# Side-chain changes in a nanobody designed against a C_GCAxxG_C_C family protein

The target is a C_GCAxxG_C_C family protein: MTHKDRALQLFDQGCNCCQSVCTAYADELGLDHETALKLSSGFGGGMGRLTNTCGVVTGAFMILGLYYGSGRVGDKVTKEQVYDYVRVFAEKFTDRHGTLMCRELLDCDISTPEGHAQAKAQNLFATRCRGFVGDSAEILEEMLTAQER

The starting nanobody, numbered sequentially along its chain, is: QVQLVESGGGSVQAGGSLRLSCAASGNTGVLRVMGWFRQGPGKEREGVASIVLIVGKTYYTDSVKGRFTISQDNAKNTIYLQMNSLKPEDTAMYFCAGRNRLIIDWDDADDWDYWGRGTQVTVSS

This is the structural model for those sequences.
Amino acid sequence: MTHKDRALQLFDQGCNCCQSVCTAYADELGLDHETALKLSSGFGGGMGRLTNTCGVVTGAFMILGLYYGSGRVGDKVTKEQVYDYVRVFAEKFTDRHGTLMCRELLDCDISTPEGHAQAKAQNLFATRCRGFVGDSAEILEEMLTAQER
Amino acid sequence: QVQLVESGGGSVQAGGSLRLSCAASGNTGVLRVMGWFRQGPGKEREGVASIVLIVGKTYYTDSVKGRFTISQDNAKNTIYLQMNSLKPEDTAMYFCAGRNRLIIDWDDADDWDYWGRGTQVTVSS
């Protein structure tokens, strides 16, 4: 089973997009399942349906922090390195999809009752968002795999 | 480009203890996960324990929980397997393994990239 497969399985079981990406990697990085679900829960719908940054992107940022980040206050070198990895992820996702923003990815403003009802009627969560979950996990897997090149 | 060299195998009576070591050399910066597998006579190679190097998360097969402990010394690029309360069923060739990415199915030998030659552990009754 790949991390992409696990993320998609989590999404199909009812996790939001951030929970799906974050929780697919969390246990291996020392964050237990229940805590990962709770921590990532507020980031669905582009952060609580504010339709800002997509949850698959913020979930990936959480994992990049768990992997590359420092547990020490004041480690400025590591802070800047993590930001570099965040920007690399953001560039790869933007190359595929044009934007990081939920409202632009869905072409729909789910922060309103009307936009949310439209997204449900068009099945955008099960189609477009599911695809973004898979793509985010794919990009993460590529970035976290060491290369001997 | 990564070499894994096991040591610490040998013969011991049941109830005894052994500590295995695996030293990594070469391009060790590619390693993300390391672990121990074992293969008994006429059996398939099975996962024993693994450790995610960056954070220290460990996994064990059920038959060794509470008896075996995997650990690491980052400065020496070395992992260990402390084996206590050994049983004749633990008799096997023990292999160190390494991987350049995180692994969900840590105990599937086909998903590992680097292997040592193994060290024999024999537990007599």

All structures and binding outcomes here are computed, and none has been confirmed by experiment.

## Round 1: Asn27→Asp, Tyr59→His and Asp105→Ser

The binder's Asn27 (CDR1) grazes target Glu148, Tyr59 (CDR2) hydrogen-bonds to target Asp27, and Asp105 (CDR3) bonds to the backbone of target Met1. Changing all three is computed to be strongly unfavorable. The variant cannot be placed reliably on the target. Shorter side chains at 59 and 105 may miss their partners, but no change is isolated.

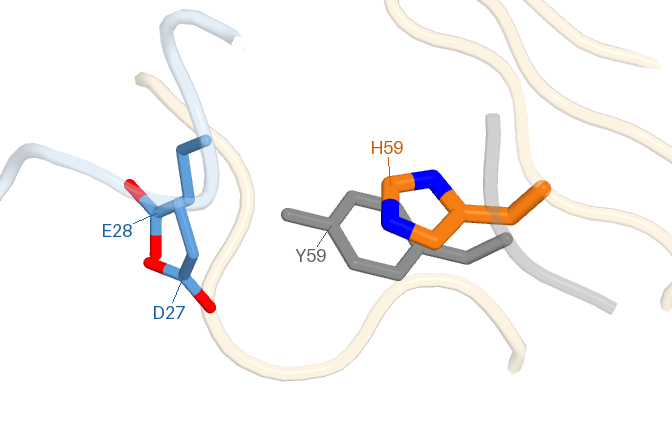
Binder Tyr59→His near target Asp27 and Glu28, with the old side chain gray, the new one orange and target residues blue. Here and below, any dashes link polar atoms that lie close in one sampled model; only those that persist from model to model count as bonds in the text.

## Round 2: Ile103→Ser

In CDR3, Ile103 hydrogen-bonds through its backbone to target Glu28. With serine, the modelled interaction gets stronger, and this design becomes the parent. The backbone bond persists, so the contacts do not explain the gain. A small polar side chain may sit more comfortably beside a carboxylate than a hydrophobic one does.

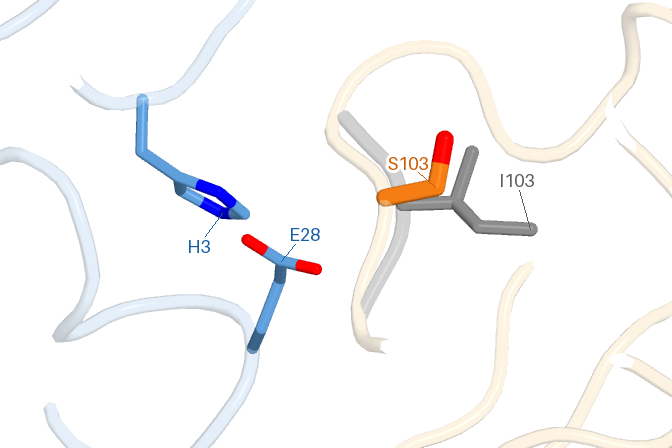
Binder Ile103→Ser with target His3 and Glu28.

## Round 3: Tyr59→Asn, Asn100→Tyr and Asp105→Glu

Tyr59 bonds to target Asp27 and Asp105 to target Met1, while Asn100 (CDR3) lies against target Ala146 and bonds to its backbone through both main chain and side chain. The variant is predicted to bind far worse than the parent. No dependable pose emerges, perhaps because each change alters the reach of a hydrogen-bonding side chain.

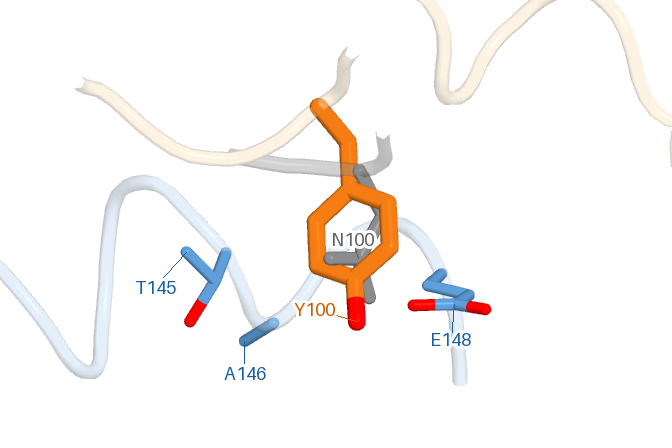
Binder Asn100→Tyr with target Thr145, Ala146 and Glu148.

## Round 4: Arg32→Trp, Ser103→Arg and Ile104→Tyr

Arg32 (CDR1) hydrogen-bonds to target Tyr67 and rests on target Ala146. Ser103 holds target Glu28, and neighboring Ile104 touches target Met1, His3 and Arg6. A much weaker binder is expected from this combination. Its position on the target is uncertain; the bulky replacements may crowd the interface, though their effects cannot be separated.

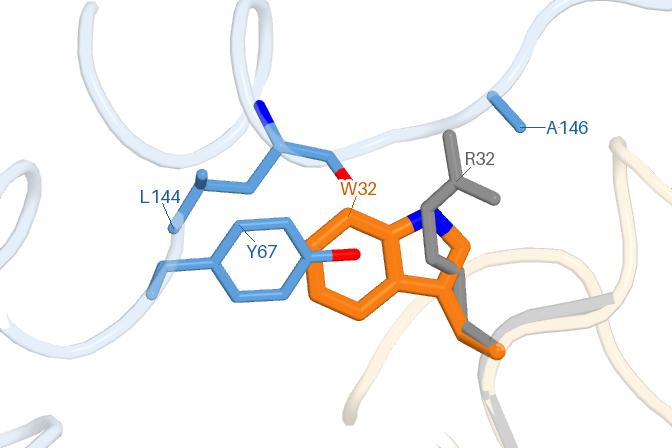
Binder Arg32→Trp, overlaid on the parent's pose, with target Tyr67, Leu144 and Ala146.

## Round 5: Asn100→Asp

This round alters only Asn100, the binder's link to the backbone of target Ala146. The change is predicted to be very harmful, leaving no trustworthy pose. Aspartate has nearly the same shape, but it lacks the amide that can donate a hydrogen bond to a backbone carbonyl, and it brings negative charge near target Glu148. Either difference could account for the loss.

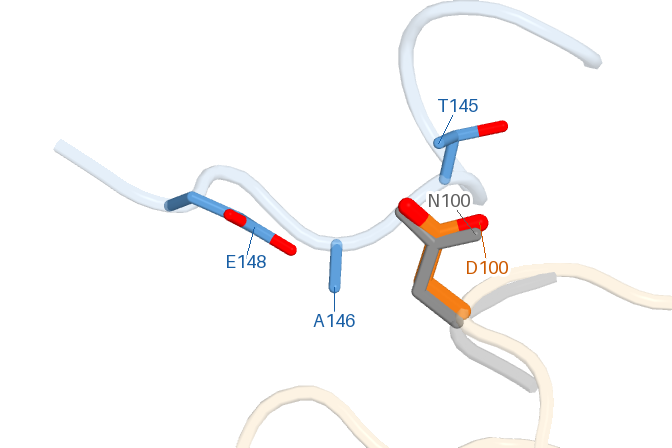
Binder Asn100→Asp with target Thr145, Ala146 and Glu148.

## Round 6: Val30→His, Lys57→Arg and Leu102→Asn

Val30 (CDR1) sits against target Ala146 and Glu148. Lys57 (CDR2) forms a salt bridge with target Asp27 and touches Glu28, while Leu102 (CDR3) brushes target His3, Tyr25, Glu28, Leu29 and Glu141. The modelled interaction gets far weaker, and the binder has no well-defined placement. Making two hydrophobic positions polar is a plausible cause, although the arginine could also contribute.

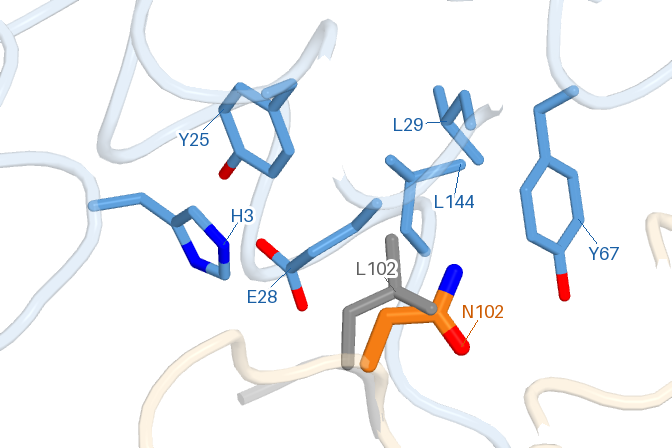
Binder Leu102→Asn, overlaid on the parent's pose, with target His3, Tyr25, Glu28, Leu29, Tyr67 and Leu144.

## Round 7: Val30→Ile, Ile54→Lys and Asp111→Glu

Val30 touches target Ala146 and Glu148, Ile54 (CDR2) leans on target Tyr67, and Asp111 (CDR3) has no consistent partner. This variant is expected to be a stronger binder, and all three changes are carried forward.

Ile30 keeps valine's partners, Lys54 reaches target Tyr68 as well as Tyr67, and Glu111 stays out of contact. Nearby, Lys57 now also lies against target Asp27, and Tyr59 touches target Glu28 and bonds to its backbone. Lysine's long chain can stretch across aromatic rings, and its charge may suit this acidic region, but the credit belongs to the set.

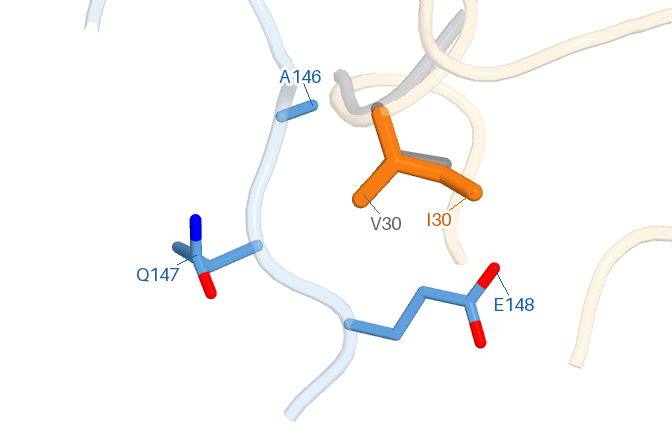
Binder Val30→Ile with target Ala146, Gln147 and Glu148.

## Round 8: Tyr59→Lys, Asn100→Ser and Leu102→Arg

In the new parent, Tyr59 engages target Asp27 and Glu28, Asn100 bonds to target Ala146, and Leu102 lightly contacts a patch including target Tyr25, Leu29 and Leu144. Together the changes are computed to be highly unfavorable. No reliable complex is obtained, which suggests that added positive charge cannot make up for the fit of the original side chains.

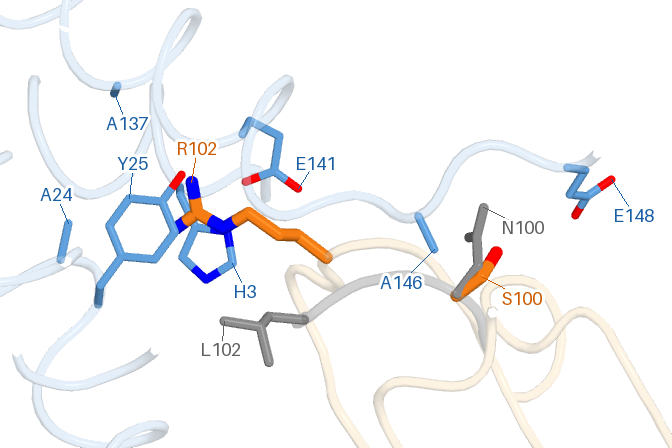
Binder Leu102→Arg and Asn100→Ser, overlaid on the parent's pose, with target His3, Ala24, Tyr25, Ala137, Glu141, Ala146 and Glu148.

## Round 9: Arg32→Asn

Arg32 spans target Tyr67 and Ala146. With asparagine, the design is predicted to bind much worse.

Asn32 still bonds to Tyr67 and adds a bond to the backbone of target Leu144, but it leaves Ala146. Binder Ile30 shifts from Ala146 to Gln147, and Asn100 gains contact with Thr145 while losing its main-chain bond to Ala146. Tyr59 also loses its bond to the Glu28 backbone. Arginine's length may therefore help hold the target's C-terminal loop in register.

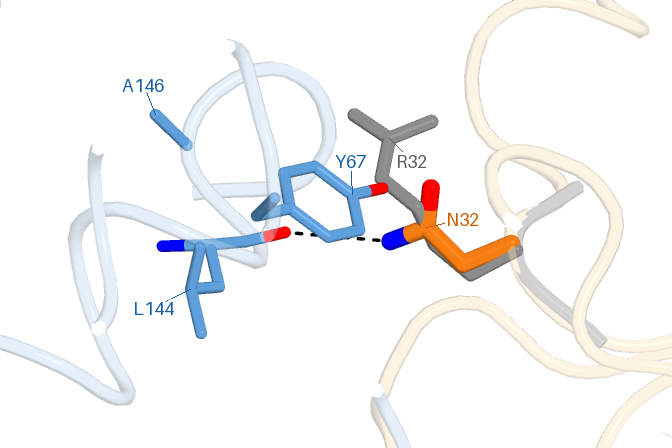
Binder Arg32→Asn with target Tyr67, Leu144 and Ala146.

## Round 10: Tyr114→Gly

Tyr114, at the end of CDR3, hydrogen-bonds to target Glu148. Glycine here is expected to give a far weaker binder, and no convincing pose is found. The lost hydroxyl bond is one likely reason, but replacing an aromatic ring with flexible glycine could also loosen CDR3 itself.

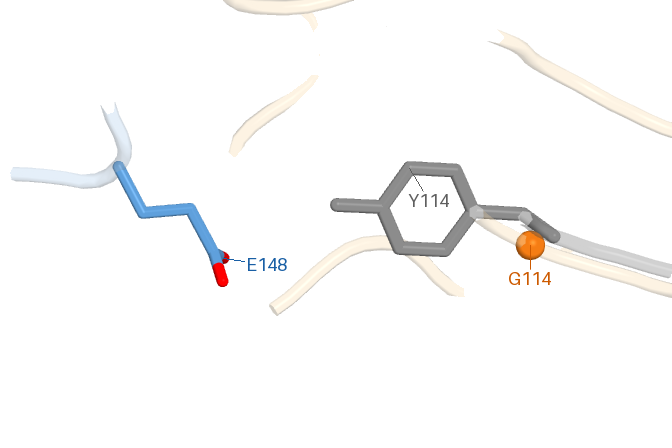
Binder Tyr114→Gly with target Glu148.

## Round 11: Val33→Ala

Val33 follows Arg32 in CDR1 and makes no lasting contact with the target. The change is predicted to be helpful and enters the parent. Alanine makes no lasting contact either, and binder Ile104 loses touch with target Met1, so the contacts offer no explanation. The smaller side chain may let the binder's loops settle differently.

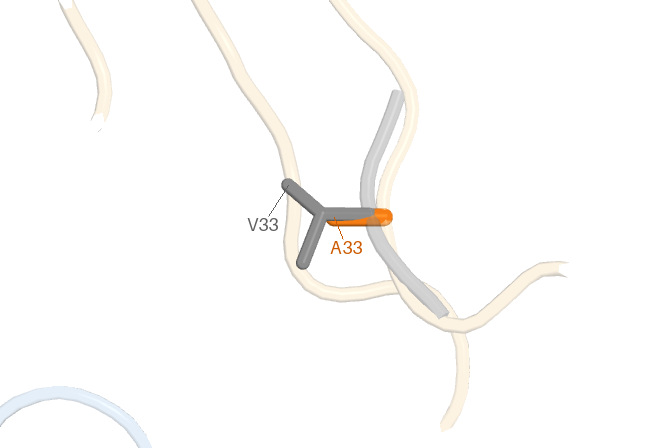
Binder Val33→Ala, with no target residue close enough to be drawn.

## Round 12: Tyr59→Trp, Ser103→Pro and Asp105→Ser

These binder positions hydrogen-bond to target Asp27, Glu28 and Met1, respectively, and Tyr59 also lies against Glu28. The modelled interaction becomes much weaker.

Trp59 and Ser105 have no steady partners, and Pro103 only skims target His3 and Glu28, as fits a residue with no backbone NH to donate. Binder Val52, Leu102 and Ile104 gain contact with target Glu28, Leu29 and Thr2, respectively, but this packing apparently cannot replace the hydrogen bonds.

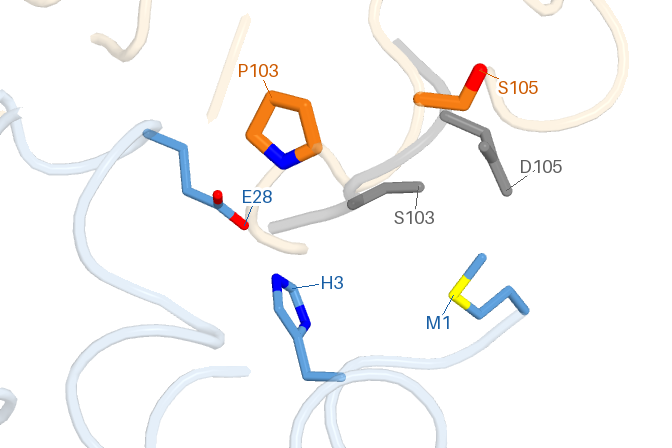
Binder Ser103→Pro and Asp105→Ser with target Met1, His3 and Glu28.

## Round 13: Ile104→Pro

Ile104 rests against His3 and Arg6 in the target's first helix. Proline is computed to be unfavorable, and isoleucine stays. Pro104 keeps both partners and adds target Thr2, and binder Asp105 settles against Met1, but Leu102 comes away from target Tyr25. The rigid ring may reshape CDR3 at the expense of that hydrophobic contact.

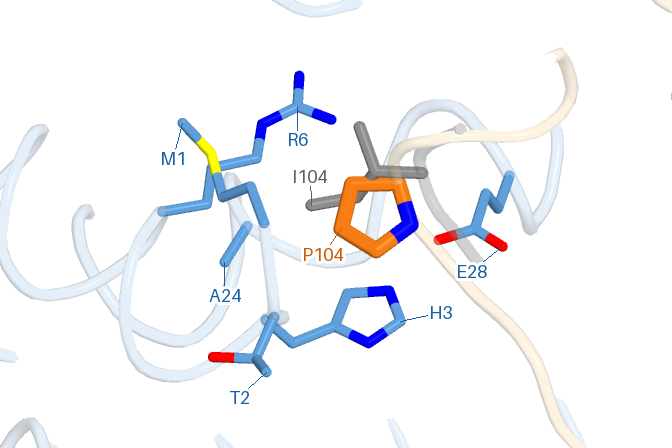
Binder Ile104→Pro with target Met1, Thr2, His3, Arg6, Ala24 and Glu28.

## Round 14: Leu102→Ala, Ser103→Lys and Asp105→Tyr

Leu102 lies on target Tyr25, while Ser103 and Asp105 bond to target Glu28 and Met1. This set is predicted to be severely harmful, and the binder's placement becomes unreliable. Trimming the leucine while enlarging the other two residues may spoil the loop's fit, but no single change can be blamed.

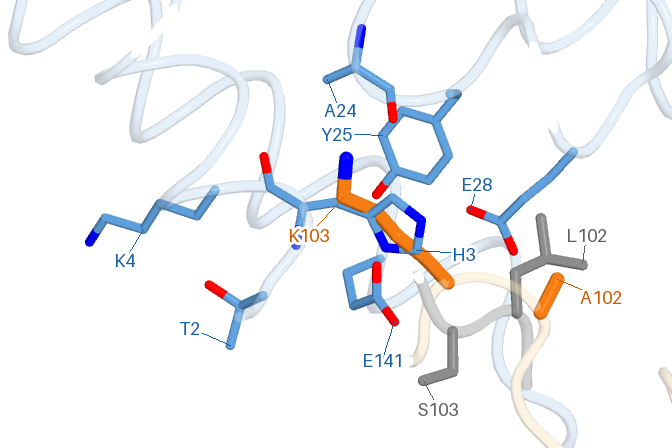
Binder Leu102→Ala and Ser103→Lys, overlaid on the parent's pose, with target Thr2, His3, Lys4, Ala24, Tyr25, Glu28 and Glu141.

## Round 15: Ala109→Pro

Ala109 lies in CDR3 without a regular target partner. Proline is predicted to be harmless, with about the same outcome as the parent, and is not carried forward. It too stays clear of the target, so this part of the loop seems to tolerate the added rigidity.

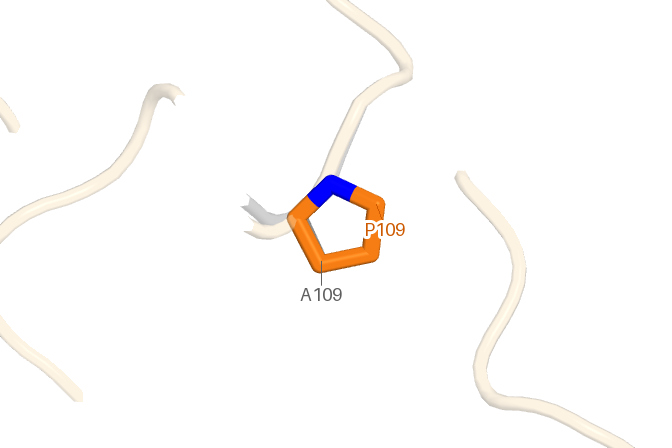
Binder Ala109→Pro, with no target residue near enough to be drawn.

## The final design

The best design, from round 11, carries Val30→Ile, Val33→Ala, Ile54→Lys, Ile103→Ser and Asp111→Glu. It is predicted to bind far better than the starting nanobody, although its modelled interface is only moderately certain.

Its sequence is: QVQLVESGGGSVQAGGSLRLSCAASGNTGILRAMGWFRQGPGKEREGVASIVLKVGKTYYTDSVKGRFTISQDNAKNTIYLQMNSLKPEDTAMYFCAGRNRLSIDWDDADEWDYWGRGTQVTVSS

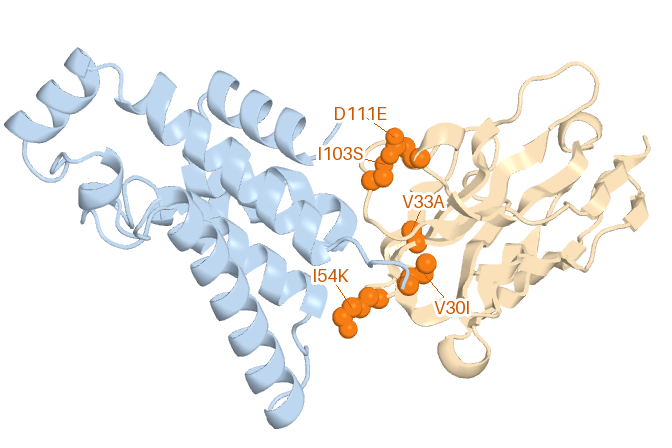
The final complex, with the target pale blue, the binder pale orange and side chains that differ from the start as orange spheres.

## What the target wants from a binder

At the target's C-terminal loop, the predictions favor a neutral amide at binder position 100 for the Ala146 backbone, a long arginine at 32 spanning Tyr67, Leu144 and Ala146, and tyrosine at 114 for Glu148. Single changes support each of these. Aliphatic Ile30 and the unvaried Arg101, against target Thr145, complete this patch.

Around target Asp27 and Glu28, the favored arrangement is Lys57 for a salt bridge, Tyr59 for a hydrogen bond, and a small polar residue at 103 with its backbone NH free. Nearby, Val55 covers target Leu29, and Lys54 lies across Tyr67 and Tyr68. In CDR3, hydrophobic Leu102 meets target Tyr25, Ile104 meets His3 and Arg6, and Asp105 bonds to Met1. Support for 30, 54, 57, 59, 102 and 105 comes only from combined changes, and Val55 is never varied.

The predictions argue against an acid at 100, shortening 32 to asparagine, glycine at 114, proline at 104, and replacing several hydrogen-bonding residues at once. They favor keeping that polar network intact while adjusting side chains that take no part in it, as with serine at 103 and alanine at 33.